Designing a minibinder against a bacterial PTS EIIA domain

How can a small protein cover a surface where greasy side chains lie beside charged ones? Burying nonpolar groups is generally favorable, but burying a charge costs energy unless a partner replaces the water it loses. This site, on a bacterial PTS EIIA type-2 domain-containing protein, poses that problem by mixing leucines and isoleucines with arginines, lysines and histidines.

Target sequence: MKLGDLLKENALIPNLSAHDKKGVLVEFAERAQAINPVLKKETVFQILHNREDLGSTAVGNGVAIPHGKVPGLDSIIAIFGRSEEGIDFQAHDEKPTHLFFVLLAPESAIGNHLQALARLSRLLKESHIREKLVNCPQEELYDFLLAEDEKI

Starting binder, a helical protein of 94 residues: MSKKNKKKSSSKKEVKKLAKALLEEVREELEEDDEDTIFIVMFLAREILYFFREAGIDVSEFRKAFSRLRRRDASDKKTAKEFIDSIIKLLEKD

Predicted structure:
């Protein structure tokens, strides 16, 4: 699978307004509904929140990949968000999280969900990619993400 | 065997195959001695257990291997490799 199949240009939040974990999940839930009206924001928020309650989806090194299964969804959707100030996402390395990829998957797509999660994790393990994503202008984000994904 | 049980068993096999393939790829990357790879291993280990539970896979033996990883030496490359090898070995039993 390719990132461009999951992440659309209107699914970027280059400047998250939230100051805490709950606020971040609310912002992503709102964007999810804006992208696809099947994704009711109250439902998406609850799904993401419930997953976080089982243990943080922070990867470390300033990255988190919140995720969950959404009833009625036909395909996996990714949403990217960036926080300049950083959010306490309870990462094991105790660093604030600046880069977020939310994955919303159909209930029947566990295999594809796991593959998408692993692909994003591997893309974001590269320090030069994380550094560029944090620092680059918002108009360059989408093309940069797609270009780096093609190198994997 | 009921239709439910057959579907769940097929889903379990699919998830296990994907988890094994992912762990093998990550294991090869650990040979490069990259600290960022250790964070990926830690994250994927937790997520694999989550997905196993979602698929109805008994995770009790996997939790034993994971508890060793949660000790103070979890950031150690040798510990991460031993965890990956333990999980792959458990997956090969089934």

All structures and outcomes here come from predicting and scoring complexes, not from measurement. Each mutant is built on the current lead, initially the starting binder, and compared with it. Substitutions are always in the binder, and target residues are identified as such.

What does E47D+Y50D+A55W do? In binder helix 2, E47 forms a salt bridge with target R51, hydrogen bonds to target H67 and touches target L117. Y50 lies against target R51 and L54, while A55 only grazes target I110.

The mutant ranks far worse, and no reliable binding arrangement emerges. Shortening the acid, removing the tyrosine ring or adding a bulky tryptophan could each disturb the fit.

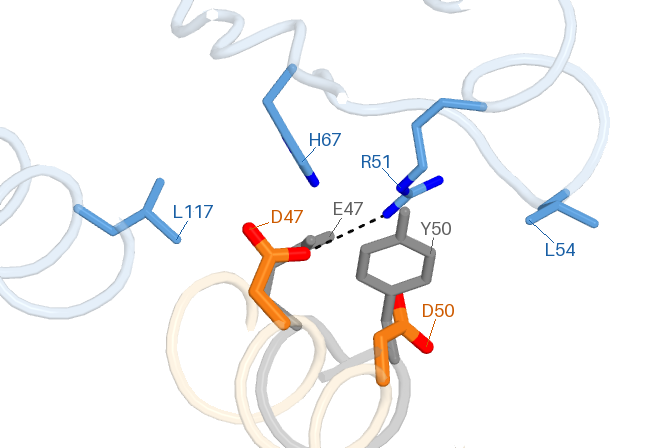
E47D and Y50D near target R51, L54, H67 and L117, with old side chains in gray, new ones in orange and target residues in blue. Dashes in these pictures mark polar contacts in a single prediction; only those that persist from model to model count as bonds in the text.

How does V15A+F39M+E54A fare? V15 in helix 1 touches target I110. In helix 2, F39 rests on target N61 and D93, and E54 forms a salt bridge with target K69.

The modelled interface deteriorates. M39 lies on target G60 and N61, but neither alanine holds a steady contact. Losing the nonpolar contact, the charge pair or both is a plausible cause.

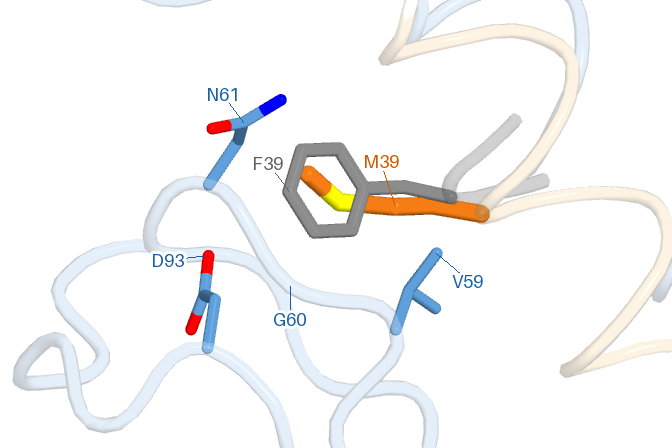
F39M beside target V59, G60, N61 and D93.

What follows from E14R+R46M? E14 in helix 1 has no lasting partner on the target, while R46 in helix 2 hydrogen bonds to target H92 and the backbone of target S56.

This mutant is far inferior by the score and cannot be placed with confidence. A methionine side chain cannot donate those hydrogen bonds, which may matter, though the charge reversal at position 14 could also contribute.

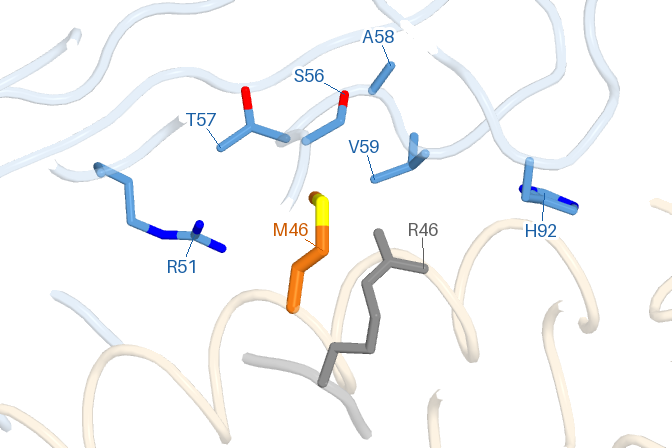
R46M with target R51, S56, T57, A58, V59 and H92.

Where does Y50F+E54R rank? The binder's Y50 covers target R51 and L54, and E54, a helical turn away, pairs with target K69.

It ranks far worse. F50 keeps the ring's contacts, but R54 puts a positive charge close to target K69. Repulsion in place of attraction is the likely reason, although the missing hydroxyl is not tested separately.

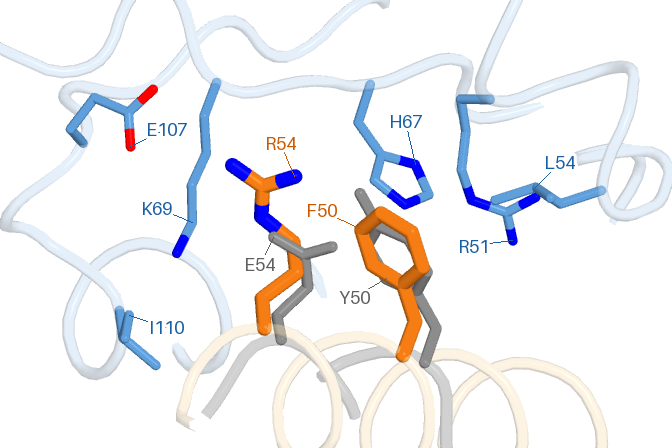
Y50F and E54R near target R51, L54, H67 and K69.

What is the effect of T37I+R70E? T37 in helix 2 hydrogen bonds to target K125, and R70 sits in a binder loop without a steady target contact.

The ranking hardly moves, and the current lead stays. I37 now leans on target K125, which gains a salt bridge from binder D34. Binder D36 loses its bonds to target N61 and R130, and F39 leaves target D93, so gains and losses may cancel.

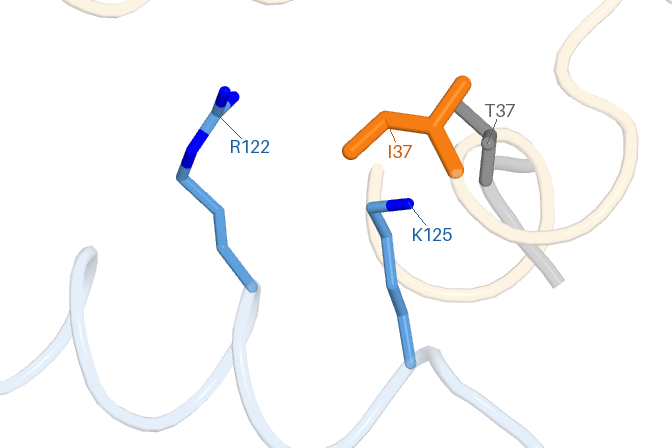
T37I beside target R122 and K125.

What happens with D36Q+L44S? In helix 2, D36 hydrogen bonds to target N61, touches target K125 and pairs with target R130. L44 sits against target A118.

The modelled interaction gets much weaker, with no dependable placement of the binder. Since the previous mutant loses the polar bonds of D36 without net cost, suspicion falls more on the small, polar serine replacing leucine, but neither change is isolated.

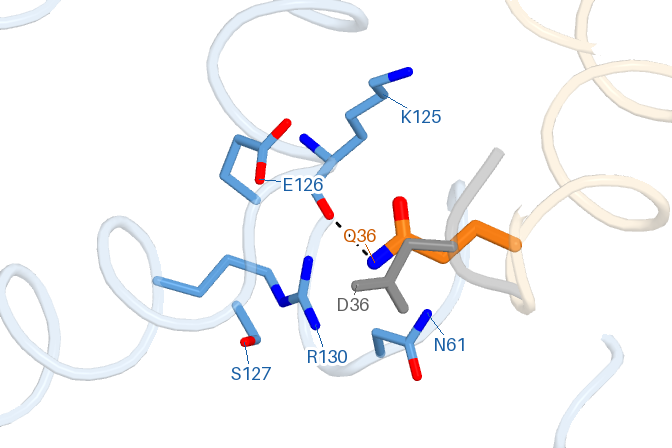
D36Q among target N61, K125, E126, S127 and R130.

How does F51Y+E54Q compare? F51 in helix 2 nestles among target I110, H113, L114 and L117, while E54 offsets the charge of target K69.

The mutant is inferior by the score. Y51 reaches target H67 but leaves target L114, and Q54 trades the salt bridge for a hydrogen bond. A hydroxyl in a largely nonpolar patch, or the missing charge, may outweigh a new salt bridge between binder D34 and target K125.

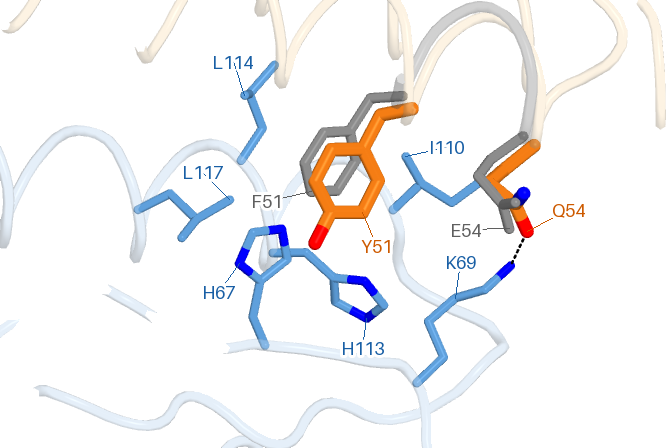
F51Y and E54Q with target H67, K69, I110, H113, L114 and L117.

What does I40K+E54R bring? I40 in helix 2 lies against target S121 and K125, and E54 is the partner of target K69.

The modelled interface deteriorates sharply. K40 touches only target S121, and several nearby contacts disappear. R54 reaches target I110 and hydrogen bonds to target H113, yet again crowds target K69. Both substitutions put positive charge at positions facing lysines, which probably explains the loss.

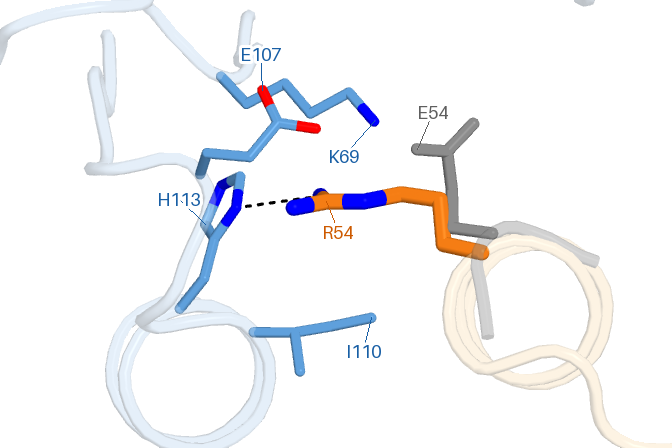
E54R near target K69, E107, I110 and H113.

How does the interface respond to F39Y+F43V? The binder's F39 touches target N61 and D93. F43, also in helix 2, spans target loop residues T57, A58, V59 and I65 as well as target L117.

The mutant ranks far worse. Y39 spreads over target V59, N61, V63, L124 and K125, but V43 meets only target V59 and S121, and binder D36 loses its polar bonds. Valine is probably too small to fill the space the ring leaves.

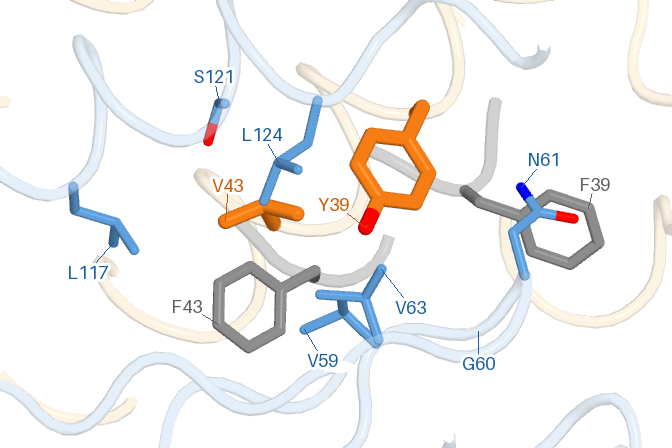
F39Y and F43V with target V59, N61, V63, L117, S121 and L124.

What comes of D36W+F43Y? The binder's D36 contacts target N61, K125 and R130, while F43 fits between the target's loop residues and its L117.

The modelled interaction gets weaker. W36 covers a broad patch including target V59, V63 and L124, and Y43 hydrogen bonds to target H67 and the backbone of target I65. Binder L18, F39 and I40 all lose some contact, so the added bulk may shift the fit. New contacts need not mean a better design.

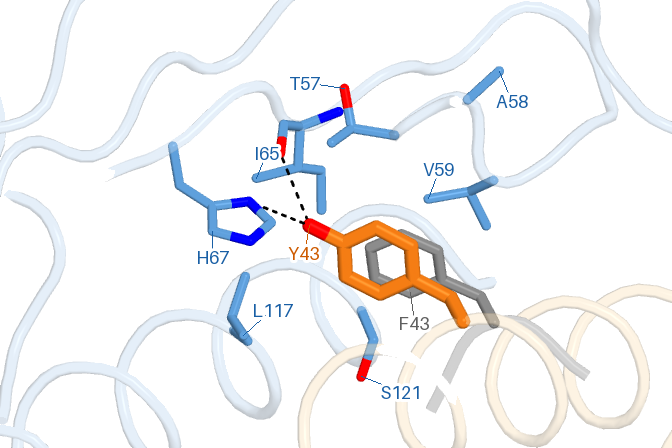
F43Y among target T57, A58, V59, I65, H67 and L117.

Where does E47K+Y50Q land? The binder's E47 bonds to target R51 and H67, and Y50 lies across target R51 and L54.

It is far inferior by the score, and the prediction settles on no trustworthy complex. Lysine may be repelled by target R51, while glutamine lacks the broad face of the tyrosine ring.

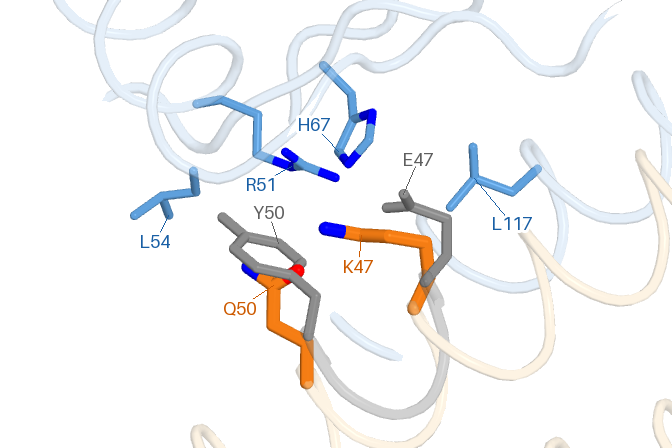
E47K and Y50Q near target R51, L54, H67 and L117.

What does E25D+L44M+A55R change? E25 in helix 1 forms a salt bridge with target R122. In helix 2, L44 meets target A118 and A55 lies at the edge of target I110.

The mutant ranks worse. M44 touches target L114 and A118, but D25 loses its partner, R55 approaches the like charge of target K69, and binder F51 slips off target L117. The shorter acid and the added positive charge are both plausible causes.

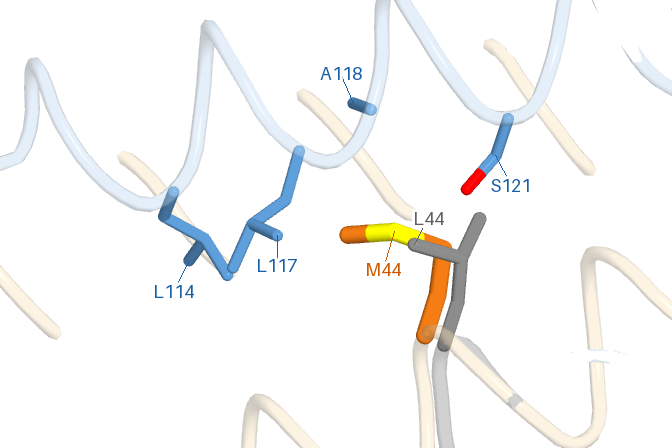
L44M beside target L114, L117, A118 and S121.

How does V15L+E29M fare? Both positions are in helix 1, where V15 touches target I110 and E29 forms salt bridges with target R122 and K125.

The modelled interface improves, and this mutant becomes the current lead. L15 still meets target I110, while M29 lies against target R122 and K125. Leucine may fill its space better, and methionine may suit the hydrocarbon stems of arginine and lysine. Exposed salt bridges often contribute little because water competes for them, though either substitution could account for the gain.

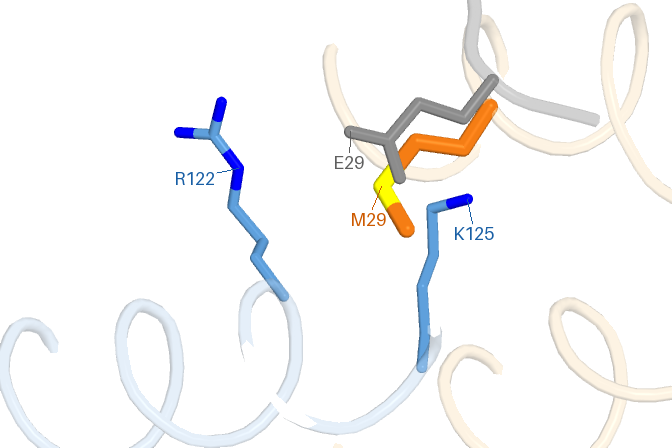
E29M beside target R122 and K125.

What follows from E54D+K77T? In the current lead, E54 still pairs with target K69, and K77 in helix 4 makes no regular contact with the target.

The mutant is superior by the score, so both substitutions are carried forward. D54 keeps the salt bridge and T77 remains off the interface, so the contacts do not explain the gain. A less flexible acid or a lower positive charge on the binder might help.

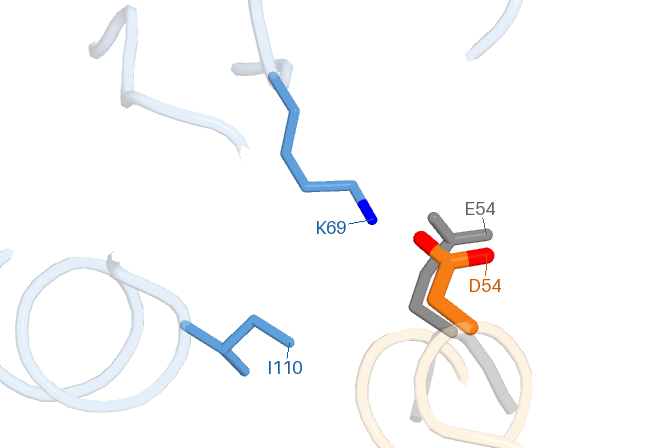
E54D near target K69 and I110.

What happens with S11L+F39P+I40V? S11 in helix 1 has no steady target partner. The binder's F39 now rests on target G60, N61 and D93, and I40 on target S121 and K125.

The modelled interaction gets stronger, making this the current lead. L11 stays out of steady contact, P39 touches target V59, V40 keeps the same neighbors, and binder D34 gains a salt bridge with target K125. Smaller side chains may let this end of helix 2 settle better, and proline is often tolerated near the start of a helix.

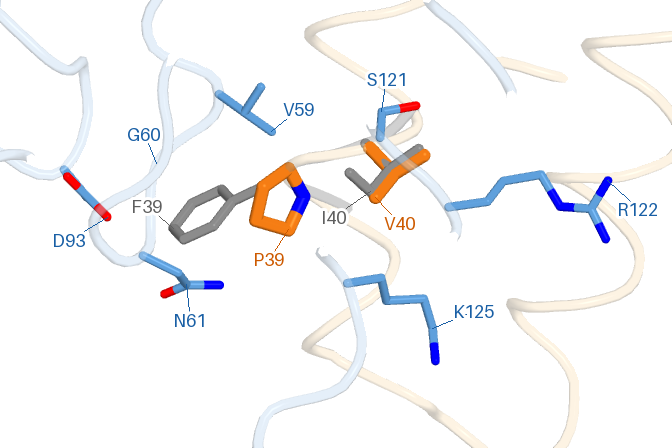
I40V and F39P with target V59, G60, N61, D93, S121 and K125.

What is the effect of L18V+E47N+A74I? L18 in helix 1 touches target G111, L114 and Q115. E47 bonds to target R51 and H67, while A74, in a binder loop, has no lasting target contact.

The score is essentially unchanged, and the substitutions are not kept. V18 loses target L114, and other contacts come and go. N47 hydrogen bonds to both target R51 and H67, suggesting that a neutral polar group can stand in for the acid here.

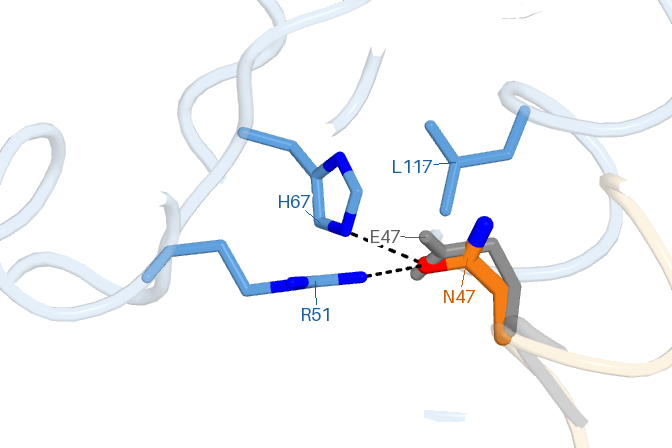
E47N near target R51, H67 and L117.

How does E47Q+Y50E+F51H compare? The binder's E47 engages target R51 and H67. Y50 covers target R51 and L54, now also hydrogen bonding to the latter's backbone, and F51 sits among target I110, H113, L114 and L117.

The mutant ranks worse. Q47 keeps the bond to target H67, and E50 takes over the salt bridge with target R51 but leaves target L54. H51 hydrogen bonds to target H113 while losing target L117. The new polar bonds apparently do not repay the lost nonpolar packing.

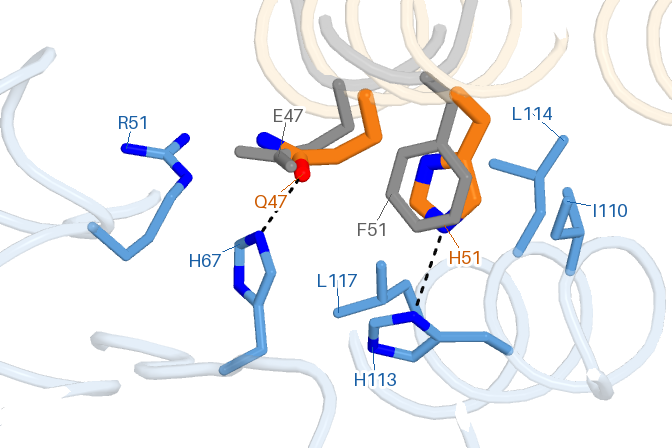
F51H and E47Q with target R51, H67, I110, H113, L114 and L117.

The best design overall carries S11L+V15L+E29M+F39P+I40V+E54D+K77T. It ranks far better than the start, and its interface is predicted with confidence.

Final sequence: MSKKNKKKSSLKKELKKLAKALLEEVREMLEEDDEDTIPVVMFLAREILYFFRDAGIDVSEFRKAFSRLRRRDASDTKTAKEFIDSIIKLLEKD

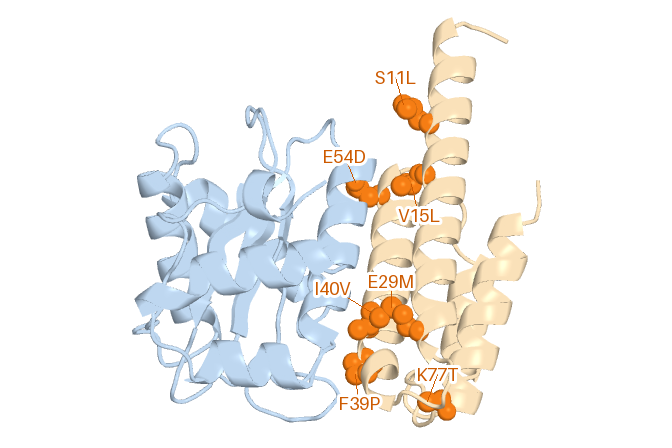
The whole final complex, with the target in pale blue, the binder in pale orange and side chains that differ from the start as orange spheres.

What does this target want from a binder? The predictions favor a nonpolar face built from two helices. Helix 2 sets F43 against target T57, V59, I65 and L117, F51 against target I110, H113, L114 and L117, and Y50 across target R51 and L54. Binder L15, L18, L22, L44 and I48 cover the target helix from I110 to A118. Compact P39 and V40 and flexible M29 complete the face, although each arrives with other substitutions and cannot be credited alone.

Around that face, the predictions favor partners for the target's basic residues: binder D54 for target K69, E25 for target R122 and D34 for target K125. Binder position 47 suits a side chain that bonds to both target R51 and H67, as glutamate and asparagine do. Lower-ranking mutants suggest avoiding positive charge at binder positions 40, 47, 54 and 55, loss of the acid at 54, and smaller or more polar replacements at 43, 44, 50 and 51. Replacing binder R46 also calls for caution, although it is not among the final design's contacts.